Editing a nanobody against a sigma factor 54 DNA-binding domain

The target is an RNA polymerase sigma factor 54 DNA-binding domain-containing protein from Gammaproteobacteria, possibly just one domain of it.

Target sequence: MFFSSKVRTLGGGNCSSIVIKSFIKKIINTENHDKPFSDIQISSILNKQGLKVARRTVAKYREEMGFLSSSMRKKNYKLTFKGN

Starting nanobody, numbered sequentially along its chain: QVQLQESGGGLVQAGGSLRLSCAASGGTSGLYYMAWFRQAPGKAREFAAGINLILGLTDYEDSVKGRFTISRDNAKNTMYLQMNSLKPEDTAVYYCAAVGYNDDVDIRDPNDYEYWGKGTQVTVSS

The two are predicted to dock like this:
Amino acid sequence: MFFSSKVRTLGGGNCSSIVIKSFIKKIINTENHDKPFSDIQISSILNKQGLKVARRTVAKYREEMGFLSSSMRKKNYKLTFKGN
Amino acid sequence: QVQLQESGGGLVQAGGSLRLSCAASGGTSGLYYMAWFRQAPGKAREFAAGINLILGLTDYEDSVKGRFTISRDNAKNTMYLQMNSLKPEDTAVYYCAAVGYNDDVDIRDPNDYEYWGKGTQVTVSS
């Protein structure tokens, strides 16, 4: 079940949690595997695009979607099971 | 390393349309933002439109909003600027610019862009 949180978007508008999760997923799925994005970097990317999202909200949504922390993702990318 | 090549400029009557293209080559996998800047004779270079290559989110200078559309084709590493309802004040050299991820990037600031094309002339006659 998705939680609906009001999040400000471009120009201060509201955005559903589903939309924010989709952007977090896009950022992680396209990240440089040698330099995965931290939750604060993801938050910064979104805020610069007008999507007002706190770091702790990014962490919460990332965990809900099953993505590991940036440090753990980095380790996994280097393993033959994940990165190769 | 990254090379940008604009095309699609030319002479057009007011009210007409042009589509600019910017082909990117040479190590483009690290690029995060691309934009079009324009420079009219005797004026400073100014932001026209920009795109976040990962999220697809766009930004437009107010004077072009609703008339210009920025887009990309990731398979061809090409960014486009569709320019409709052109006005004589749109006359300028249009530059393609690109930069990788950096925490401090301002999409609208030309000084934050690392890679630049040579520019393509757009002339809108009355």

Every structure here is computed, and every statement about binding is inferred from those predictions rather than measured.

1. What happens when the starting nanobody receives N52Q in CDR2 and D103I in CDR3? The pair is predicted to be deleterious. One edit lengthens an amide side chain, and the other replaces a negative charge with a branched hydrocarbon. Neither the start nor the variant can be placed reliably on the target, so contacts cannot explain the decline. The start remains the running best.

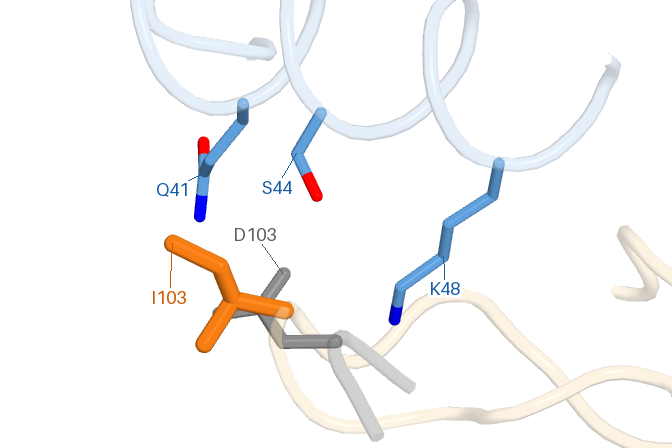
Binder edit D103I with target Q41, S44 and K48; in the close-ups, the old side chain is gray, the new one orange and the target's residues blue. In every panel, a dashed line is a polar contact in that particular model; the text counts only contacts that most of the models share.

2. How does the start respond to I54E and L57N, both in CDR2? The variant is a poorer predicted binder. Two hydrophobic side chains become polar, one of them charged, which may remove surface that the loop could bury against the target. Both poses are uncertain, so this is only an inference from chemistry.

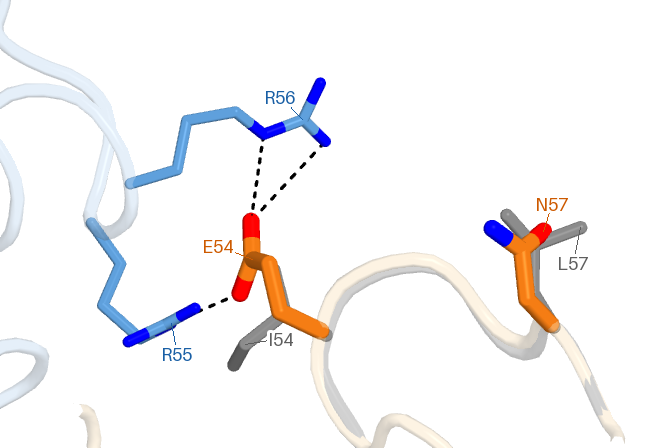
Binder edits I54E and L57N with target R55 and R56, the old binder overlaid on the new pose.

3. What comes of combining Y33F in CDR1 with D103G in CDR3? The combination is computed to be unfavorable. The binder loses a hydroxyl at 33 and its whole side chain at 103, where glycine may also loosen the loop. There is no dependable pose before or after, and the two effects cannot be separated.

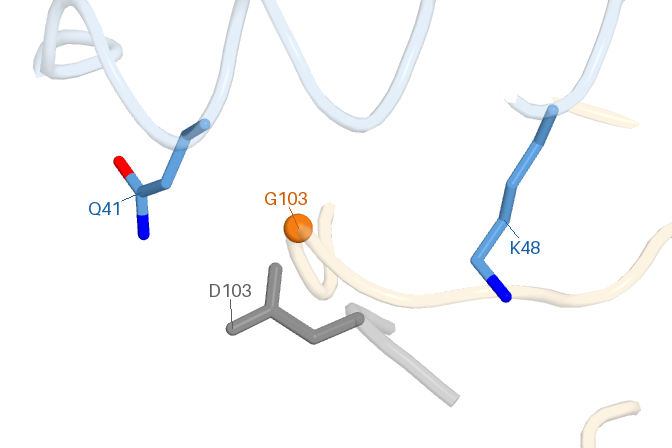
Binder edit D103G with target Q41 and K48.

4. What is the effect of V105I in CDR3? It is predicted to be neutral. The binder's V105 has no reliable placement, whereas I105 is modelled just grazing target K48. The edit adds one carbon to an already branched, hydrophobic side chain, and so light a contact apparently counts for little. It is not carried forward.

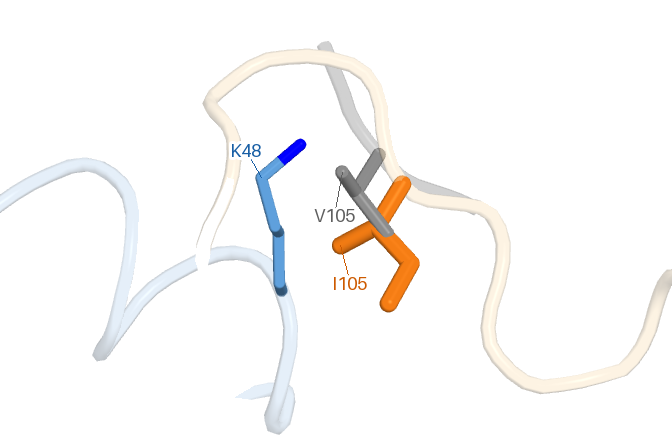
Binder edit V105I with target K48.

5. How does N52S in CDR2 fare? This variant is inferior to the start by the score. Serine is still polar, but it is shorter than asparagine and offers a hydroxyl in place of an amide. The pose stays uncertain, so no particular lost contact can be blamed.

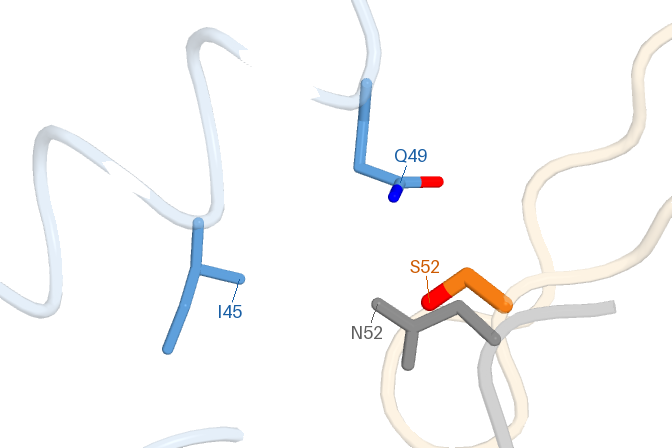
Binder edit N52S with target I45 and Q49.

6. What does L57S do in CDR2? The edit is predicted to be deleterious. As in step 2, a small polar residue replaces the binder's L57, but here it is the only change. The position may need leucine's bulk or its hydrophobicity, though neither model is firm enough to show what it touches.

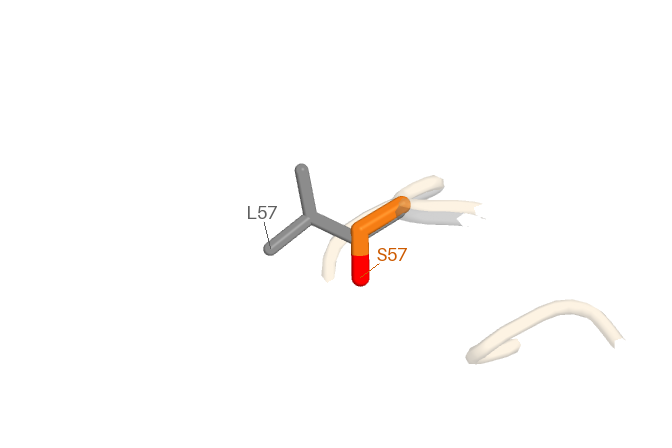
Binder edit L57S, the old binder overlaid on the new pose, with no target residue near enough to draw.

7. What follows from L55V, also in CDR2? The result is a poorer predicted binder. Valine keeps the hydrophobic character but is shorter and branches closer to the backbone. Reach or shape may therefore matter at binder position 55, although the uncertain poses cannot confirm it.

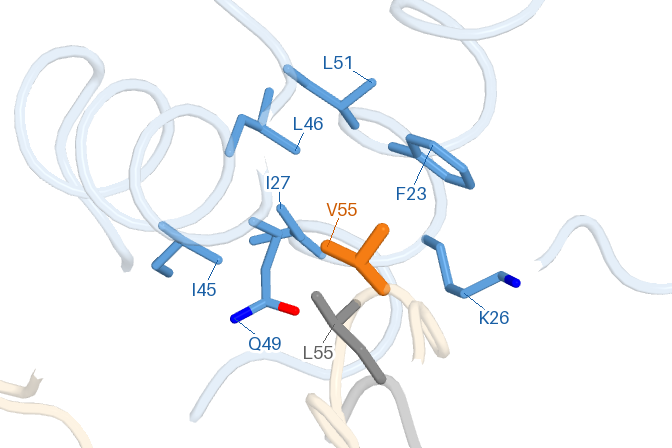
Binder edit L55V with target F23, K26, I27, I45, L46, Q49 and L51.

8. How does the design take to L57H in CDR2? The change is computed to be unfavorable, again without a trustworthy pose. Histidine has bulk, but its ring is flat and polar. Taken with the serine result, this suggests that binder position 57 prefers a nonpolar side chain and that size alone is not enough.

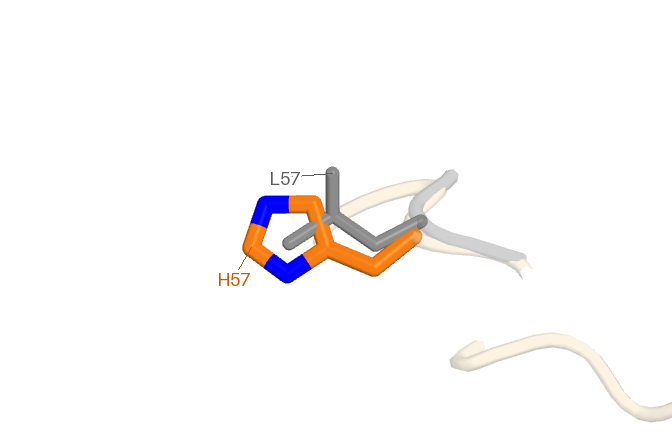
Binder edit L57H, the old binder overlaid on the new pose, with no target residue near enough to draw.

9. What happens with N102R in CDR3? The edit is predicted to be beneficial, and this design becomes the running best. The nanobody now settles into a pose, with its I54 against target K26 and T30 and its Y101 against target F37 and I45. R102 itself only brushes target K48, another positive residue, so direct contact does not explain the gain. Arginine may instead influence how CDR3 is arranged.

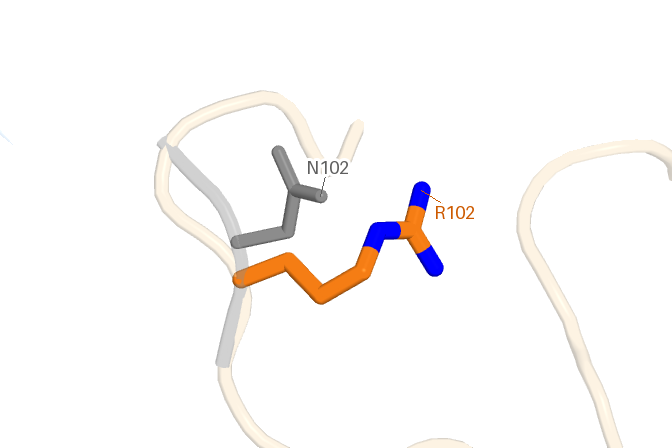
Binder edit N102R, with no target residue near enough to draw.

10. With N102R in place, what do Y101H and I107Y do in CDR3? Together they are predicted to be strongly deleterious. In the running best, Y101 lies against target F37 and I45, and I107 lightly touches target K48 and Q49. The variant has no reliable pose. A smaller, more polar ring may suit the hydrophobic F37 and I45 less well, or tyrosine may crowd position 107, but this step cannot tell which.

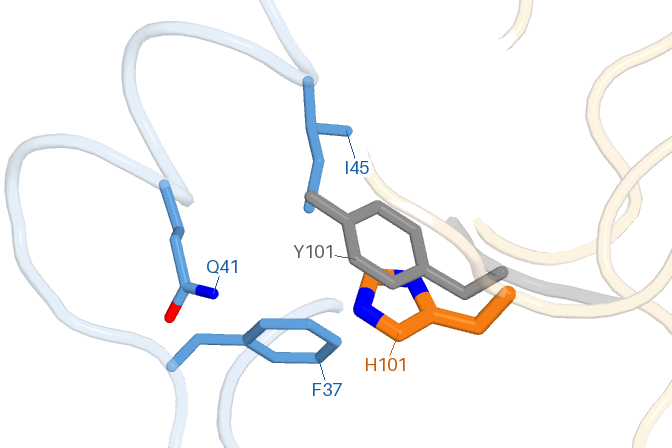
Binder edit Y101H with target F37, Q41 and I45, the variant overlaid on the earlier pose.

11. What is the outcome of I54W in CDR2 together with I107W in CDR3? The variant is a much poorer predicted binder. The binder's I54 rests on target K26 and T30, and its I107 skims K48 and Q49, but with two tryptophans the pose becomes uncertain. Both sites stay hydrophobic, so the size or shape of the rings is a plausible cause, at either position or both.

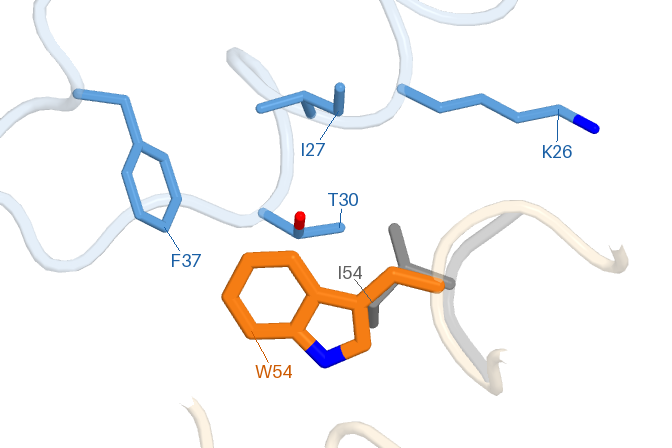
Binder edit I54W with target K26, I27, T30 and F37, the variant overlaid on the earlier pose.

12. How does Y33Q in CDR1 compare with the running best? It is far inferior by the score. The binder's Y33 makes only glancing contact with target K48 and Q49, yet with glutamine the nanobody can no longer be placed with confidence. Such light contacts do not account for the loss. The tyrosine may help support the neighboring binding loops.

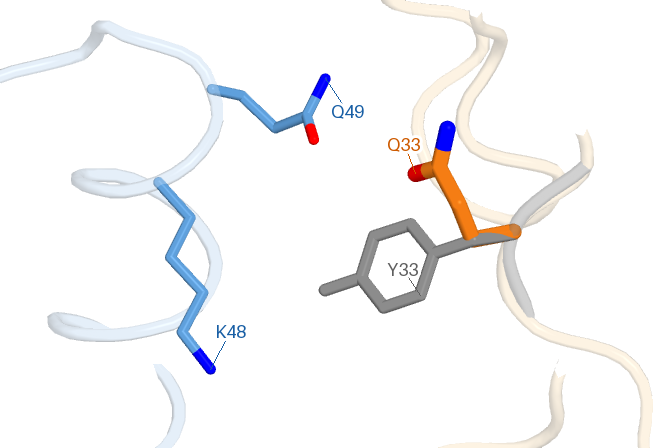
Binder edit Y33Q with target K48 and Q49, the variant overlaid on the earlier pose.

13. What does Y101F change in CDR3? It is computed to be highly unfavorable. Phenylalanine keeps the ring that sits against target F37 and I45 and drops only the hydroxyl, yet the pose is no longer dependable. The binder's Y101 shows no hydrogen bond to the target, so its contacts leave this unexplained. The hydroxyl may help hold the loop in shape.

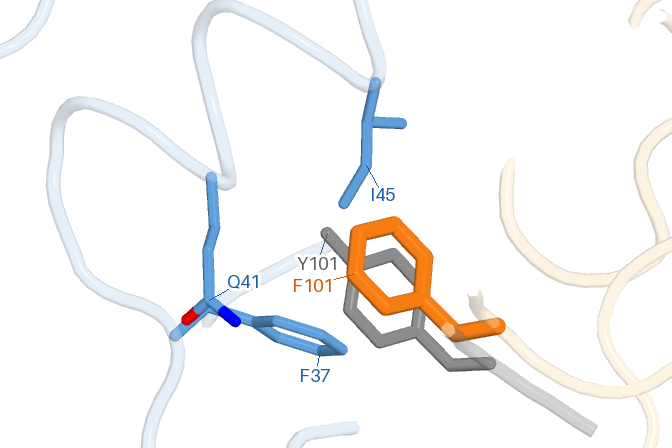
Binder edit Y101F with target F37, Q41 and I45.

14. What results from G50L and L53A, both in CDR2? The variant is a much better predicted binder and becomes the running best, with N102R retained. Neither G50 nor L53 has a steady target contact beforehand; afterwards L50 just reaches target Q49, and A53 still has none. The main gains lie elsewhere: the binder's N52 now hydrogen-bonds to Q49, and its V105 and I107 pack against target K48. Adding bulk at 50 and trimming it at 53 may let the loops seat more closely, but neither edit can be credited alone.

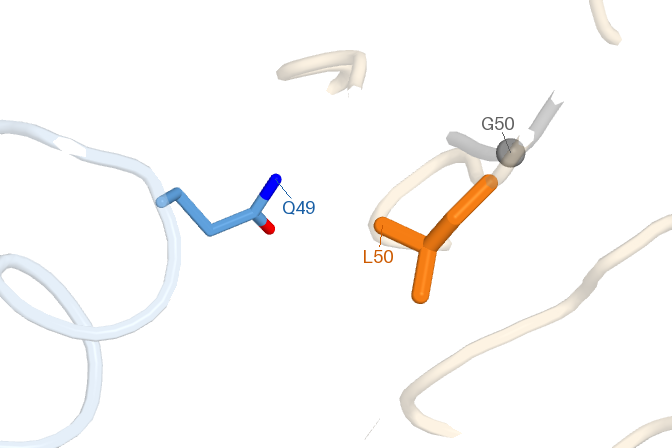
Binder edit G50L with target Q49.

15. On this running best, what is the effect of N52V in CDR2? The edit is predicted to be severely deleterious. The binder's N52 both rests against target Q49 and hydrogen-bonds to it. Valine's side chain cannot form that bond, and the variant has no reliable pose. Serine, and glutamine as part of a pair, also fared poorly on the starting design, so the position probably needs an amide of asparagine's length.

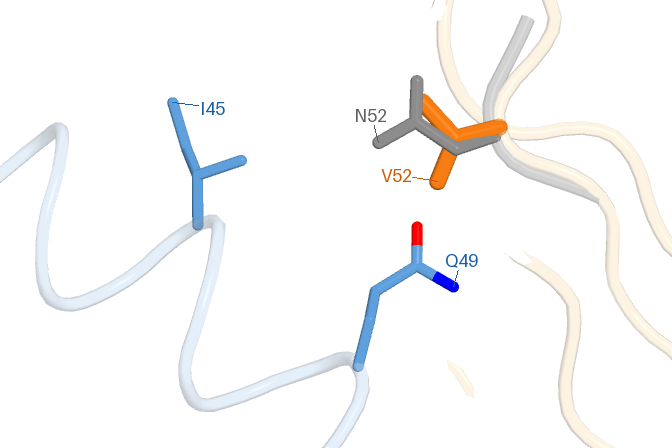
Binder edit N52V with target I45 and Q49, the variant overlaid on the earlier pose.

16. How do Y101L and D103A fare together in CDR3? The design is far inferior by the score. The binder's L101 still meets target F37 and I45. A103 touches F37 and Q41 and keeps the backbone hydrogen bond to K48, but loses aspartate's hydrogen bond to Q41. The pose shifts: binder Y32 leaves target I45 to pack against and hydrogen-bond with T30, and binder V105 comes away from K48. The new contacts apparently do not make up for the lost ones.

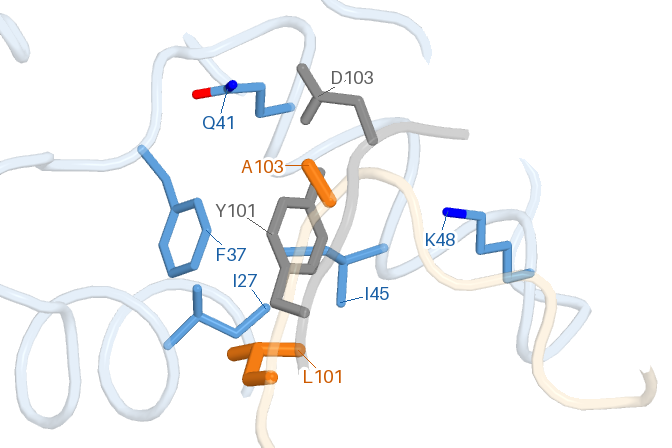
Binder edits Y101L and D103A with target I27, F37, Q41, I45 and K48.

17. What happens when Y101L is paired with D103V in CDR3? This pair is computed to be strongly unfavorable. The binder's L101 keeps tyrosine's partners, target F37 and I45, while V103 sits against Q41 and retains the backbone bond to K48. Again the hydrogen bond to Q41 disappears and the pose moves. A nonpolar side chain seems a poor match for that glutamine, but both steps include Y101L, which could also be responsible.

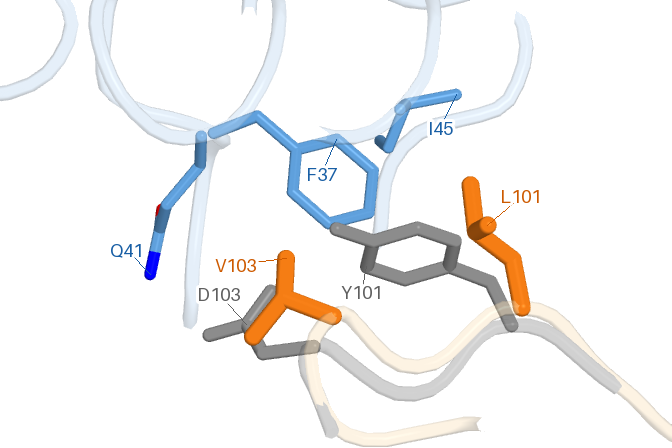
Binder edits Y101L and D103V with target F37, Q41 and I45, the old binder overlaid on the new pose.

18. What comes of Y33F in CDR1 with L55M in CDR2? The variant is a far poorer predicted binder. The binder's F33 still grazes target K48 and Q49 but loses tyrosine's light touch on I45. L55 nestles against target F23, K26 and I27, whereas M55 gives up K26 and extends to I45, L46 and Q49. Flexible methionine may fit less snugly despite its wider reach, or the missing hydroxyl at 33 may be the cost.

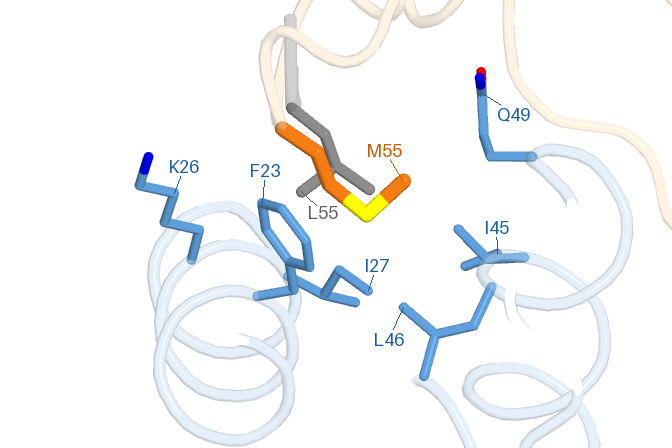
Binder edit L55M with target F23, K26, I27, I45, L46 and Q49.

The best design overall comes from step 14 and carries G50L, L53A and N102R. It is a far better predicted binder than the start, and its interface is modelled with moderate confidence.

Final sequence: QVQLQESGGGLVQAGGSLRLSCAASGGTSGLYYMAWFRQAPGKAREFAALINAILGLTDYEDSVKGRFTISRDNAKNTMYLQMNSLKPEDTAVYYCAAVGYRDDVDIRDPNDYEYWGKGTQVTVSS

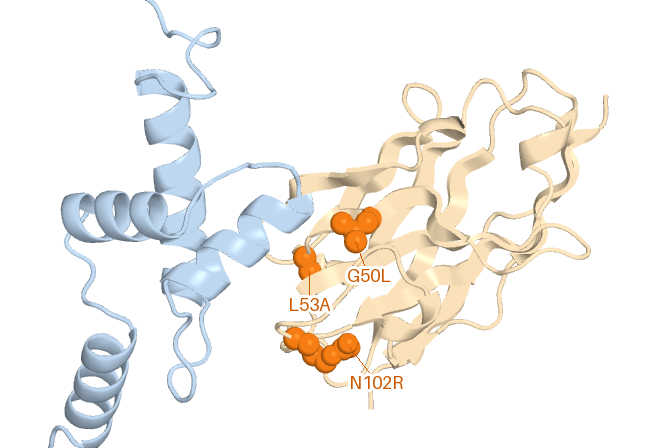
The whole final complex, with the target pale blue, the binder pale orange and the side chains that differ from the start as orange spheres.

The predictions favor a binder that covers the hydrophobic residues of a mostly helical face while hydrogen-bonding to the polar ones beside them. In CDR2, they favor aliphatic side chains: I54 on target T30, L55 on F23, K26 and I27, and L57 on F23 and Q49. The backbone at 54 and 57 adds hydrogen bonds to target K26 and Q49, respectively. The binder's Y32 and Y101 cover target I45 and the loop residue F37, and its V105 and I107 lie against K48, whose long hydrocarbon stem suits them.

The favored polar partners are asparagine at binder position 52 for target Q49 and, less certainly, aspartate at 103 for Q41, with the backbone at 103 also bonding to K48. R102, the pair L50 and A53, and Y33 are worth keeping although they hardly touch the target, probably because they shape the loops.

The predictions argue against polar residues at binder position 57, valine at 55, serine or valine at 52, glutamine at 33 and even phenylalanine at 101. On the weaker evidence of paired edits, they also discourage large aromatic rings at 54 and 107, glutamate at 54, methionine at 55, phenylalanine at 33 and the loss of aspartate at 103.